Single edits to a nanobody modelled against cellulose synthase operon protein C

The target is cellulose synthase operon protein C from Rhodoplanes serenus, possibly a single domain of it: MAAEDFGQAIRFNPNDPEAFNNRCFSRAVLEQLDAALSDCNEALRLKPQYPDALDSRGLVHLKLGNADKAIADYDQALRMNPRMASALFGRGKAKLRKGDRSGGNADIDRAKGLDPTVAQEFESYGVR

The starting binder is a 122-residue nanobody (VHH): QVQLQESGGGLVQAGGSLRLSCAKSGRTFIVIFMGWFRQAPGKEREFVAAIASHRGYTNYADSVKGRFTILRDKGMNTAYLQMNSLEPEDTAVYYCAALLYDILTWTPEVFWGQGTQVTVSS

The site is largely helical. On the target, Ala3, Phe6, Ala9, Ile10, Phe25, Val29 and Leu30 offer nonpolar surface, which the binder meets with CDR1, CDR3 and the framework residues Phe37 and Phe47. The binder's CDR2 reaches a more polar region around the target's Asn22, Asp52, Asp55 and Ser86. Residues are numbered sequentially along each chain, not by an antibody scheme.

All structures and outcomes here are computed, from predicted complexes assessed at the interface, and none is measured. Each step makes one edit to the baseline, the best design up to that point, and is compared with it.

Step 1, G35S, comes out behind in the prediction. The binder's Gly35, in CDR1, only grazes the target's Phe6, and with serine the complex cannot be modelled reliably. There may be little room for a hydroxyl-bearing side chain beside that ring. Glycine stays.

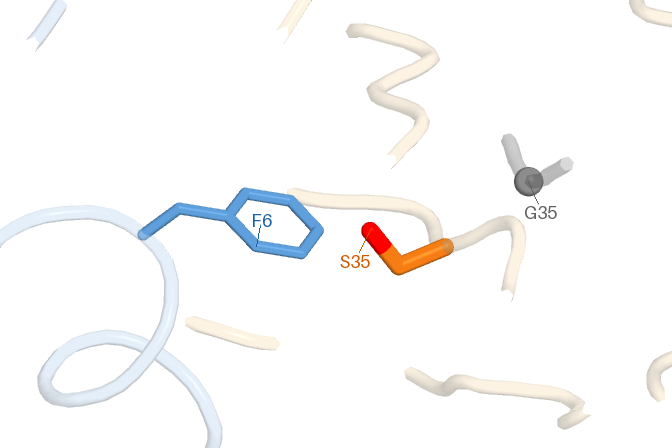
G35S beside the target's Phe6, with the old side chain in gray, the new one in orange and target residues in blue, as in all close-ups. The close-ups each come from a single predicted structure, whose polar contacts are dashed; the description keeps to bonds found in a majority of the models.

Step 2, L99S, ranks lower and is dropped. Leu99 in the binder's CDR3 rests against the target's Ala3 and Phe6. The serine variant has no dependable placement, but a small polar residue would plausibly leave this nonpolar patch poorly covered.

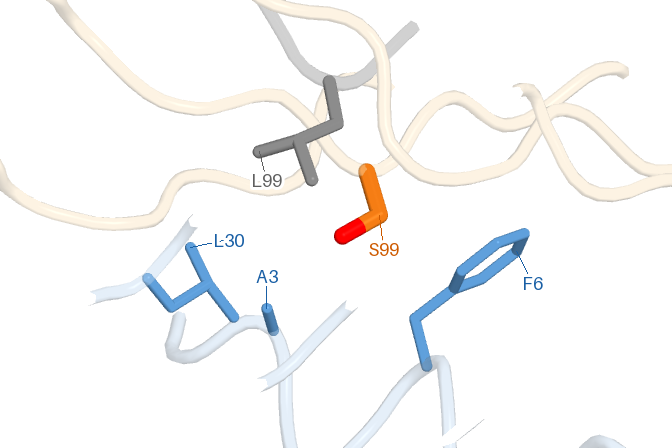
L99S with the target's Ala3, Phe6 and Leu30.

In step 3, R55S is predicted to impair binding. Arg55 in the binder's CDR2 forms salt bridges with the target's Asp52 and Asp55, hydrogen-bonds to its Ser86 and lies against its Met84. Serine has neither the charge nor the reach for this role, which probably explains why the variant's position on the target is uncertain. Arginine is retained.

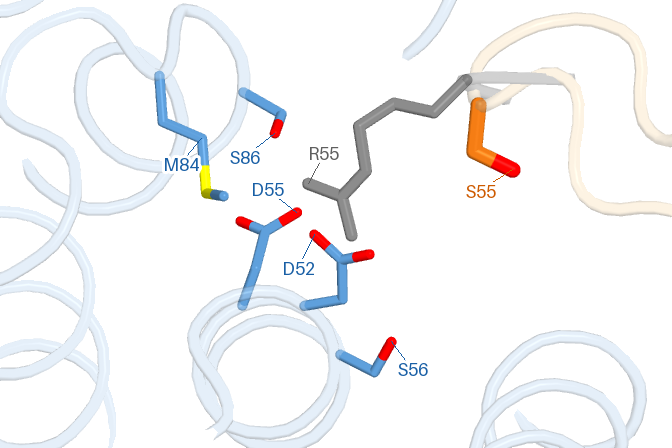
R55S, laid onto the earlier design's pose, with the target's Asp52, Asp55, Met84 and Ser86.

For V110G, step 4, the predicted effect is negative. The binder's Val110, in CDR3, contacts the target's Ala3 and Phe6, whereas the glycine variant yields no trustworthy complex. Removing the side chain gives up nonpolar contact and may also loosen the loop. The baseline stands.

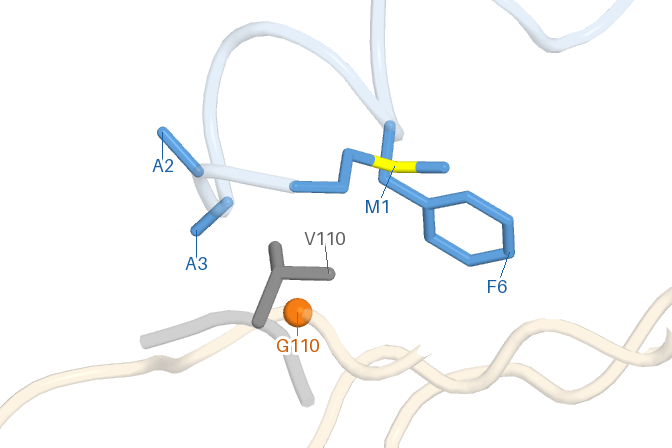
V110G with the target's Met1, Ala2, Ala3 and Phe6.

Step 5, L99I, is expected to hurt and is discarded. Isoleucine matches leucine in size and hydrophobicity, yet the variant cannot be placed with confidence. Its branch lies closer to the backbone, so the fit of binder residue 99 against the target's Ala3 and Phe6 may depend on shape as well as nonpolar character.

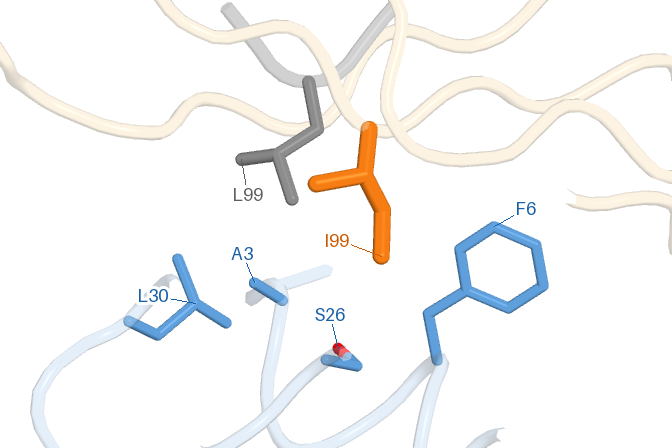
L99I with the target's Ala3, Phe6, Ser26 and Leu30.

Step 6, W106K, comes out ahead in the prediction and becomes the baseline. Trp106 in the binder's CDR3 lies against the target's Arg128, while the lysine makes no persistent target contact. The binder also loses the contacts of Ile32 with target Ser124 and of Tyr57 with target Asp52, and the hydrogen bond from His54 to target Asp55. These losses do not explain the gain.

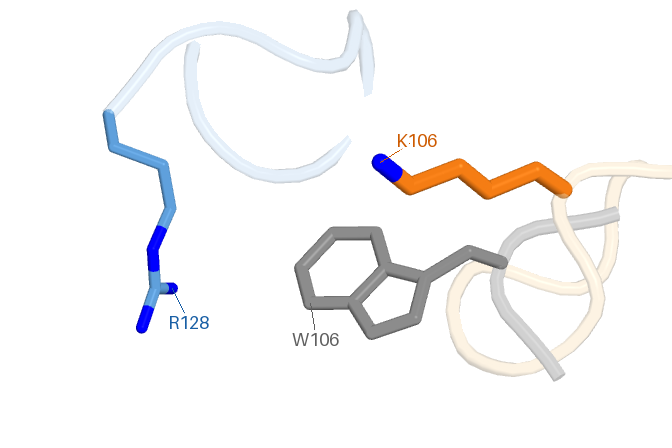
W106K with the target's Arg128.

In step 7, F33L ranks far higher and is carried forward. Phe33 in the binder's CDR1 touches the target's Phe6, Ile10 and Ser26, and leucine keeps only Phe6. Around it, the binder's Ile32 gains target Ser26, its Ala52 gains target Phe25, and its His54 regains the hydrogen bond to target Asp55. Its Arg55 loses packing against target Asp52 and the salt bridge to target Asp55, and its Tyr57 leaves target Asn22. A smaller, still nonpolar side chain may let the neighbouring residues settle more favorably on the target.

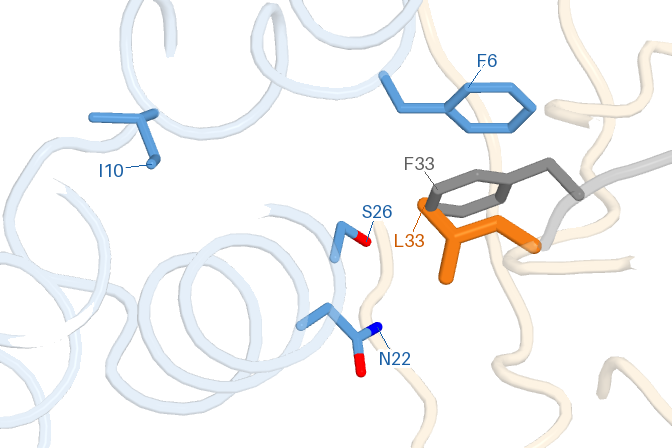
F33L with the target's Phe6, Ile10, Asn22 and Ser26.

Step 8, L99Y, falls far behind in the prediction, so leucine remains. In this baseline the binder's Leu99 touches the target's Ala2 and Phe6, and tyrosine spreads over its Ala3, Phe6, Gly7 and Leu30. Yet the neighbouring contacts gained in step 7 disappear and those lost there from the binder's Arg55 and Tyr57 return. The ring may be undoing that adjustment. Together with serine and isoleucine, it suggests a position suited specifically to leucine's size and shape.

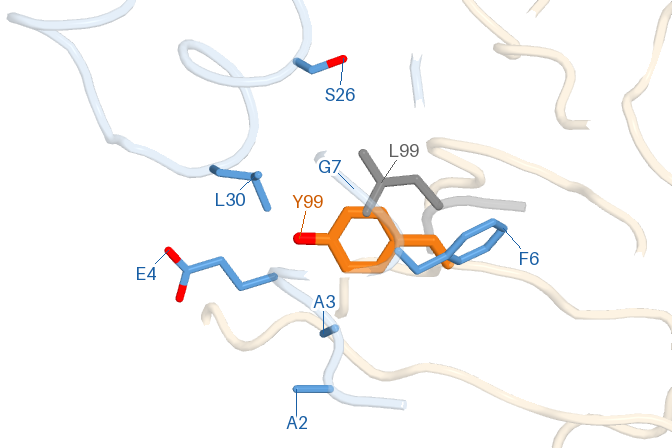
L99Y with target residues including Ala2, Ala3, Phe6, Gly7 and Leu30.

V110H, step 9, has a strongly negative predicted effect and is set aside. The binder's Val110 now sits against the target's Ala2, and the histidine variant has no reliable bound arrangement. A bulkier, polar ring may be hard to accommodate so near the target's N-terminus.

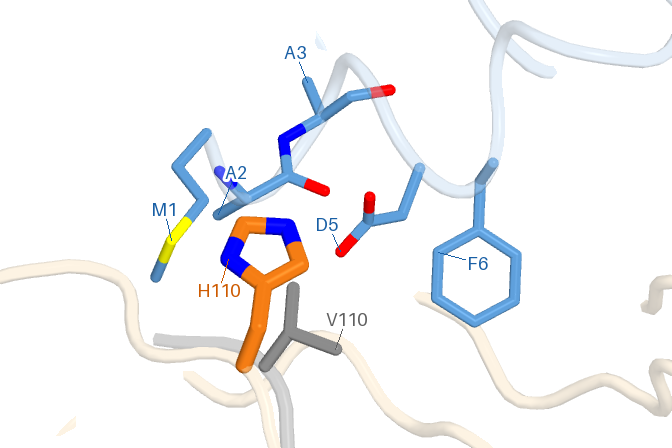
V110H, laid onto the earlier design's pose, with the target's Met1, Ala2, Ala3, Asp5 and Phe6.

Step 10, P108R, is predicted to improve binding and joins the baseline. Pro108 in the binder's CDR3 touches the target's Leu30. Arginine instead forms a salt bridge with the target's Glu31 and hydrogen-bonds to the backbone of its Val29 and Tyr125, which seems to outweigh the like charge of its nearby Lys63. The pose also shifts, so the gain may not be purely local. The binder's Ile30 moves from target Ser124 to Gln120, its Ile32 trades target Ser26 and Leu30 for Ser124, and its Leu33 gains target Val29.

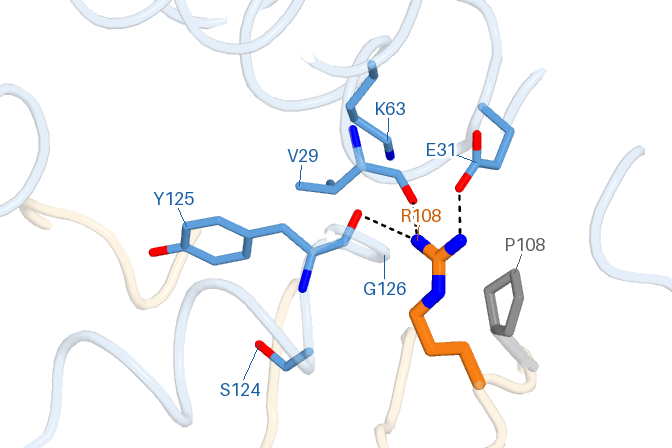
P108R, with the old binder laid onto the new pose, among the target's Val29, Glu31, Lys63 and Tyr125.

Step 11, A97G, ranks about level with the baseline and is not adopted. The methyl group of Ala97, in the binder's CDR3, meets the target's Phe6, which glycine only brushes. That small contact appears to contribute little.

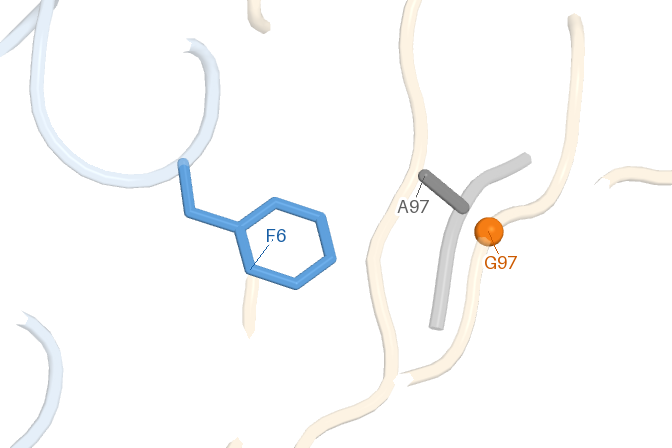
A97G with the target's Phe6.

In step 12, Y57S is expected to hurt considerably. Tyr57 in the binder's CDR2 lies against the target's Asn22, Phe25 and Asp52 and hydrogen-bonds to that aspartate. Serine touches and hydrogen-bonds to target Asn22 alone, while the binder's Arg55 moves against target Asp52. Neither appears to replace a ring that covers nonpolar surface and carries a hydroxyl to a distant partner. Tyrosine is kept.

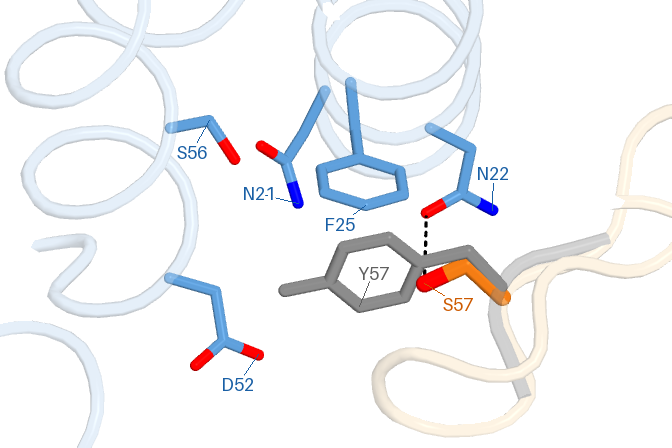
Y57S with the target's Asn22, Phe25 and Asp52.

Step 13, V110A, is about neutral in the prediction, and valine stays. In the current pose the binder's Val110 touches the target's Ala3 and Phe6. Alanine keeps Phe6, adds target Met1 and forms a backbone-to-backbone hydrogen bond with it. The binder's Leu99 picks up target Ala3 and Phe6, while its Tyr57 loses the hydrogen bond to target Asp52. Taken with glycine and histidine, tried on earlier baselines, this suggests that position 110 needs a small nonpolar side chain.

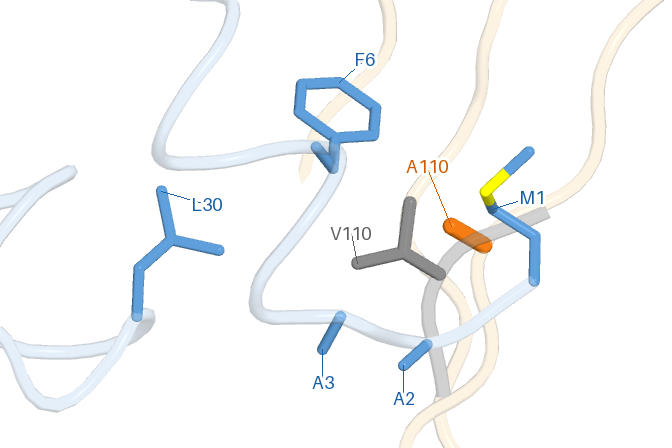
V110A with the target's Met1, Ala2, Ala3 and Phe6.

Step 14, L33D, ranks far lower and is rejected. The binder's Leu33 now nestles among the target's Phe6, Ser26, Val29 and Leu30, whereas aspartate makes only glancing contact with Phe6. The binder's Arg55 gains packing against target Asp52, but its Tyr57 loses the hydrogen bond there, and its Asn59 loses target Asn22 and a hydrogen bond to the backbone of target Arg23. A carboxylate is probably costly in this mostly nonpolar setting, so being smaller than phenylalanine is not enough.

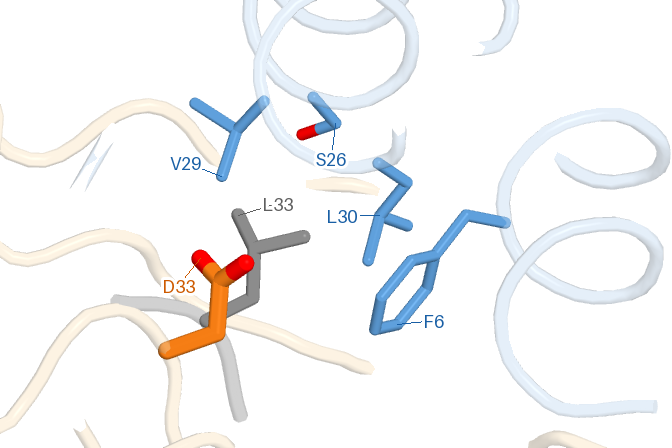
L33D with the target's Phe6, Ser26, Val29 and Leu30.

For I32L, step 15, the predicted effect is negligible. Ile32 in the binder's CDR1 contacts the target's Val29 and Ser124. Leucine exchanges Val29 for target Tyr125, and the binder's Ile30 regains target Ser124. Unlike position 99, this position seems to accept either isomer. The baseline keeps isoleucine.

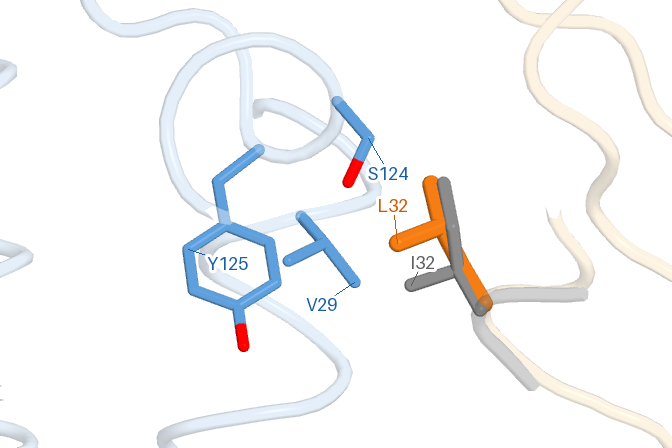
I32L with the target's Val29, Ser124 and Tyr125.

Step 16, H54Y, comes out about even in the prediction and is not carried forward. His54 in the binder's CDR2 lies against the target's Phe25 and hydrogen-bonds to its Tyr125. Tyrosine preserves the Phe25 contact but hydrogen-bonds to the target's Asp55 and Ser86. Either polar ring apparently covers the phenylalanine and finds a suitable partner.

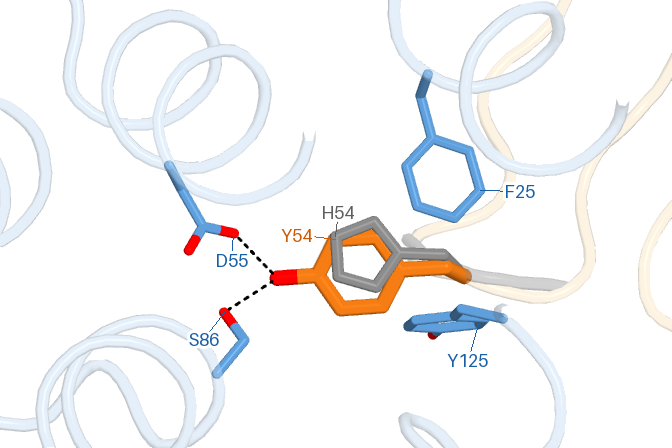
H54Y with the target's Phe25, Asp55, Ser86 and Tyr125.

In step 17, N59Y is predicted to impair binding substantially. Asn59 in the binder's CDR2 fits against the target's Phe12, Asn22 and Arg23 and hydrogen-bonds to the backbone of its Ala19 and Arg23. Tyrosine keeps only Asn22 and hydrogen-bonds to target Ser26. Although the binder's Tyr57 gains a hydrogen bond to target Asn21, its Ile32 and Leu33 both lose target Val29 and its Phe47 loses target Ile10. The ring is probably too large for the amide's place and disturbs the wider fit. Asparagine remains.

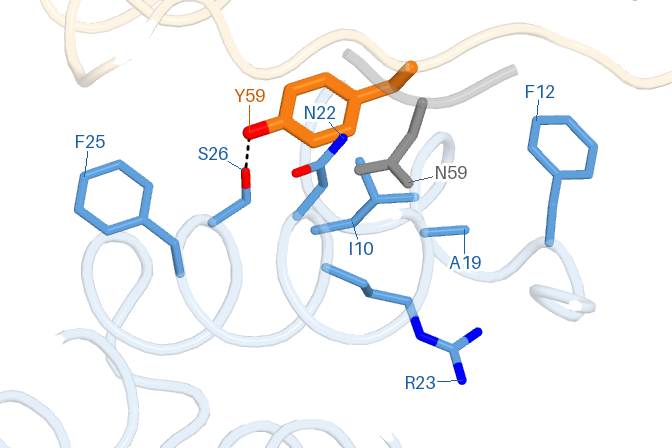
N59Y with target residues including Phe12, Ala19, Asn22, Arg23 and Ser26.

Step 18, Y57R, comes out behind in the prediction and is dropped. Arginine touches only the target's Asn22, giving up the tyrosine's contacts with target Phe25 and Asp52, and despite its charge it forms no salt bridge with that aspartate. As with serine, the loss of the ring and its well-placed hydroxyl is the likely cause.

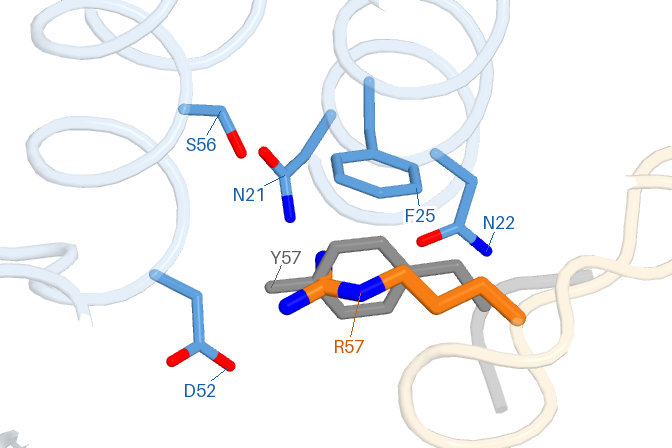
Y57R with the target's Asn22, Phe25 and Asp52.

The best design overall is F33L+W106K+P108R, which ranks far higher than the start and has a confidently predicted interface: QVQLQESGGGLVQAGGSLRLSCAKSGRTFIVILMGWFRQAPGKEREFVAAIASHRGYTNYADSVKGRFTILRDKGMNTAYLQMNSLEPEDTAVYYCAALLYDILTKTREVFWGQGTQVTVSS

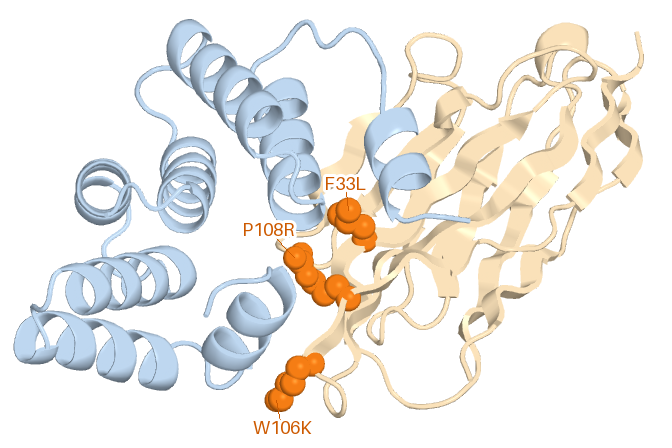
The whole final complex, with the target in pale blue, the binder in pale orange and the side chains that differ from the start as orange spheres.

Against the target's nonpolar surface of Phe6, Val29 and Leu30, the predictions favor well-fitted aliphatic side chains. At binder position 33, leucine is much preferred to phenylalanine or aspartate, and at 99 it is preferred to serine, isoleucine or tyrosine. Position 110 takes valine or alanine but not glycine or histidine, and 35 is better left as glycine than serine. The binder's framework Phe37 and Phe47 extend this nonpolar contact, though neither was varied.

In the binder's CDR2, the predictions favor Arg55 against the target's Asp52 and Asp55, Tyr57 spanning the target's Phe25 and Asp52, and a compact Asn59 that reaches the target's backbone. In CDR3 they favor Arg108 beside the target's Glu31, and lysine over tryptophan at 106. That lysine forms a salt bridge with the target's Glu123 in the final model, although it had no such partner when introduced. Binder positions 32, 54 and 97 tolerate the modest changes tried. The predictions argue against putting charge into the nonpolar patch, adding rings at 59, 99 or 110, and cutting back the long side chains at 55 and 57.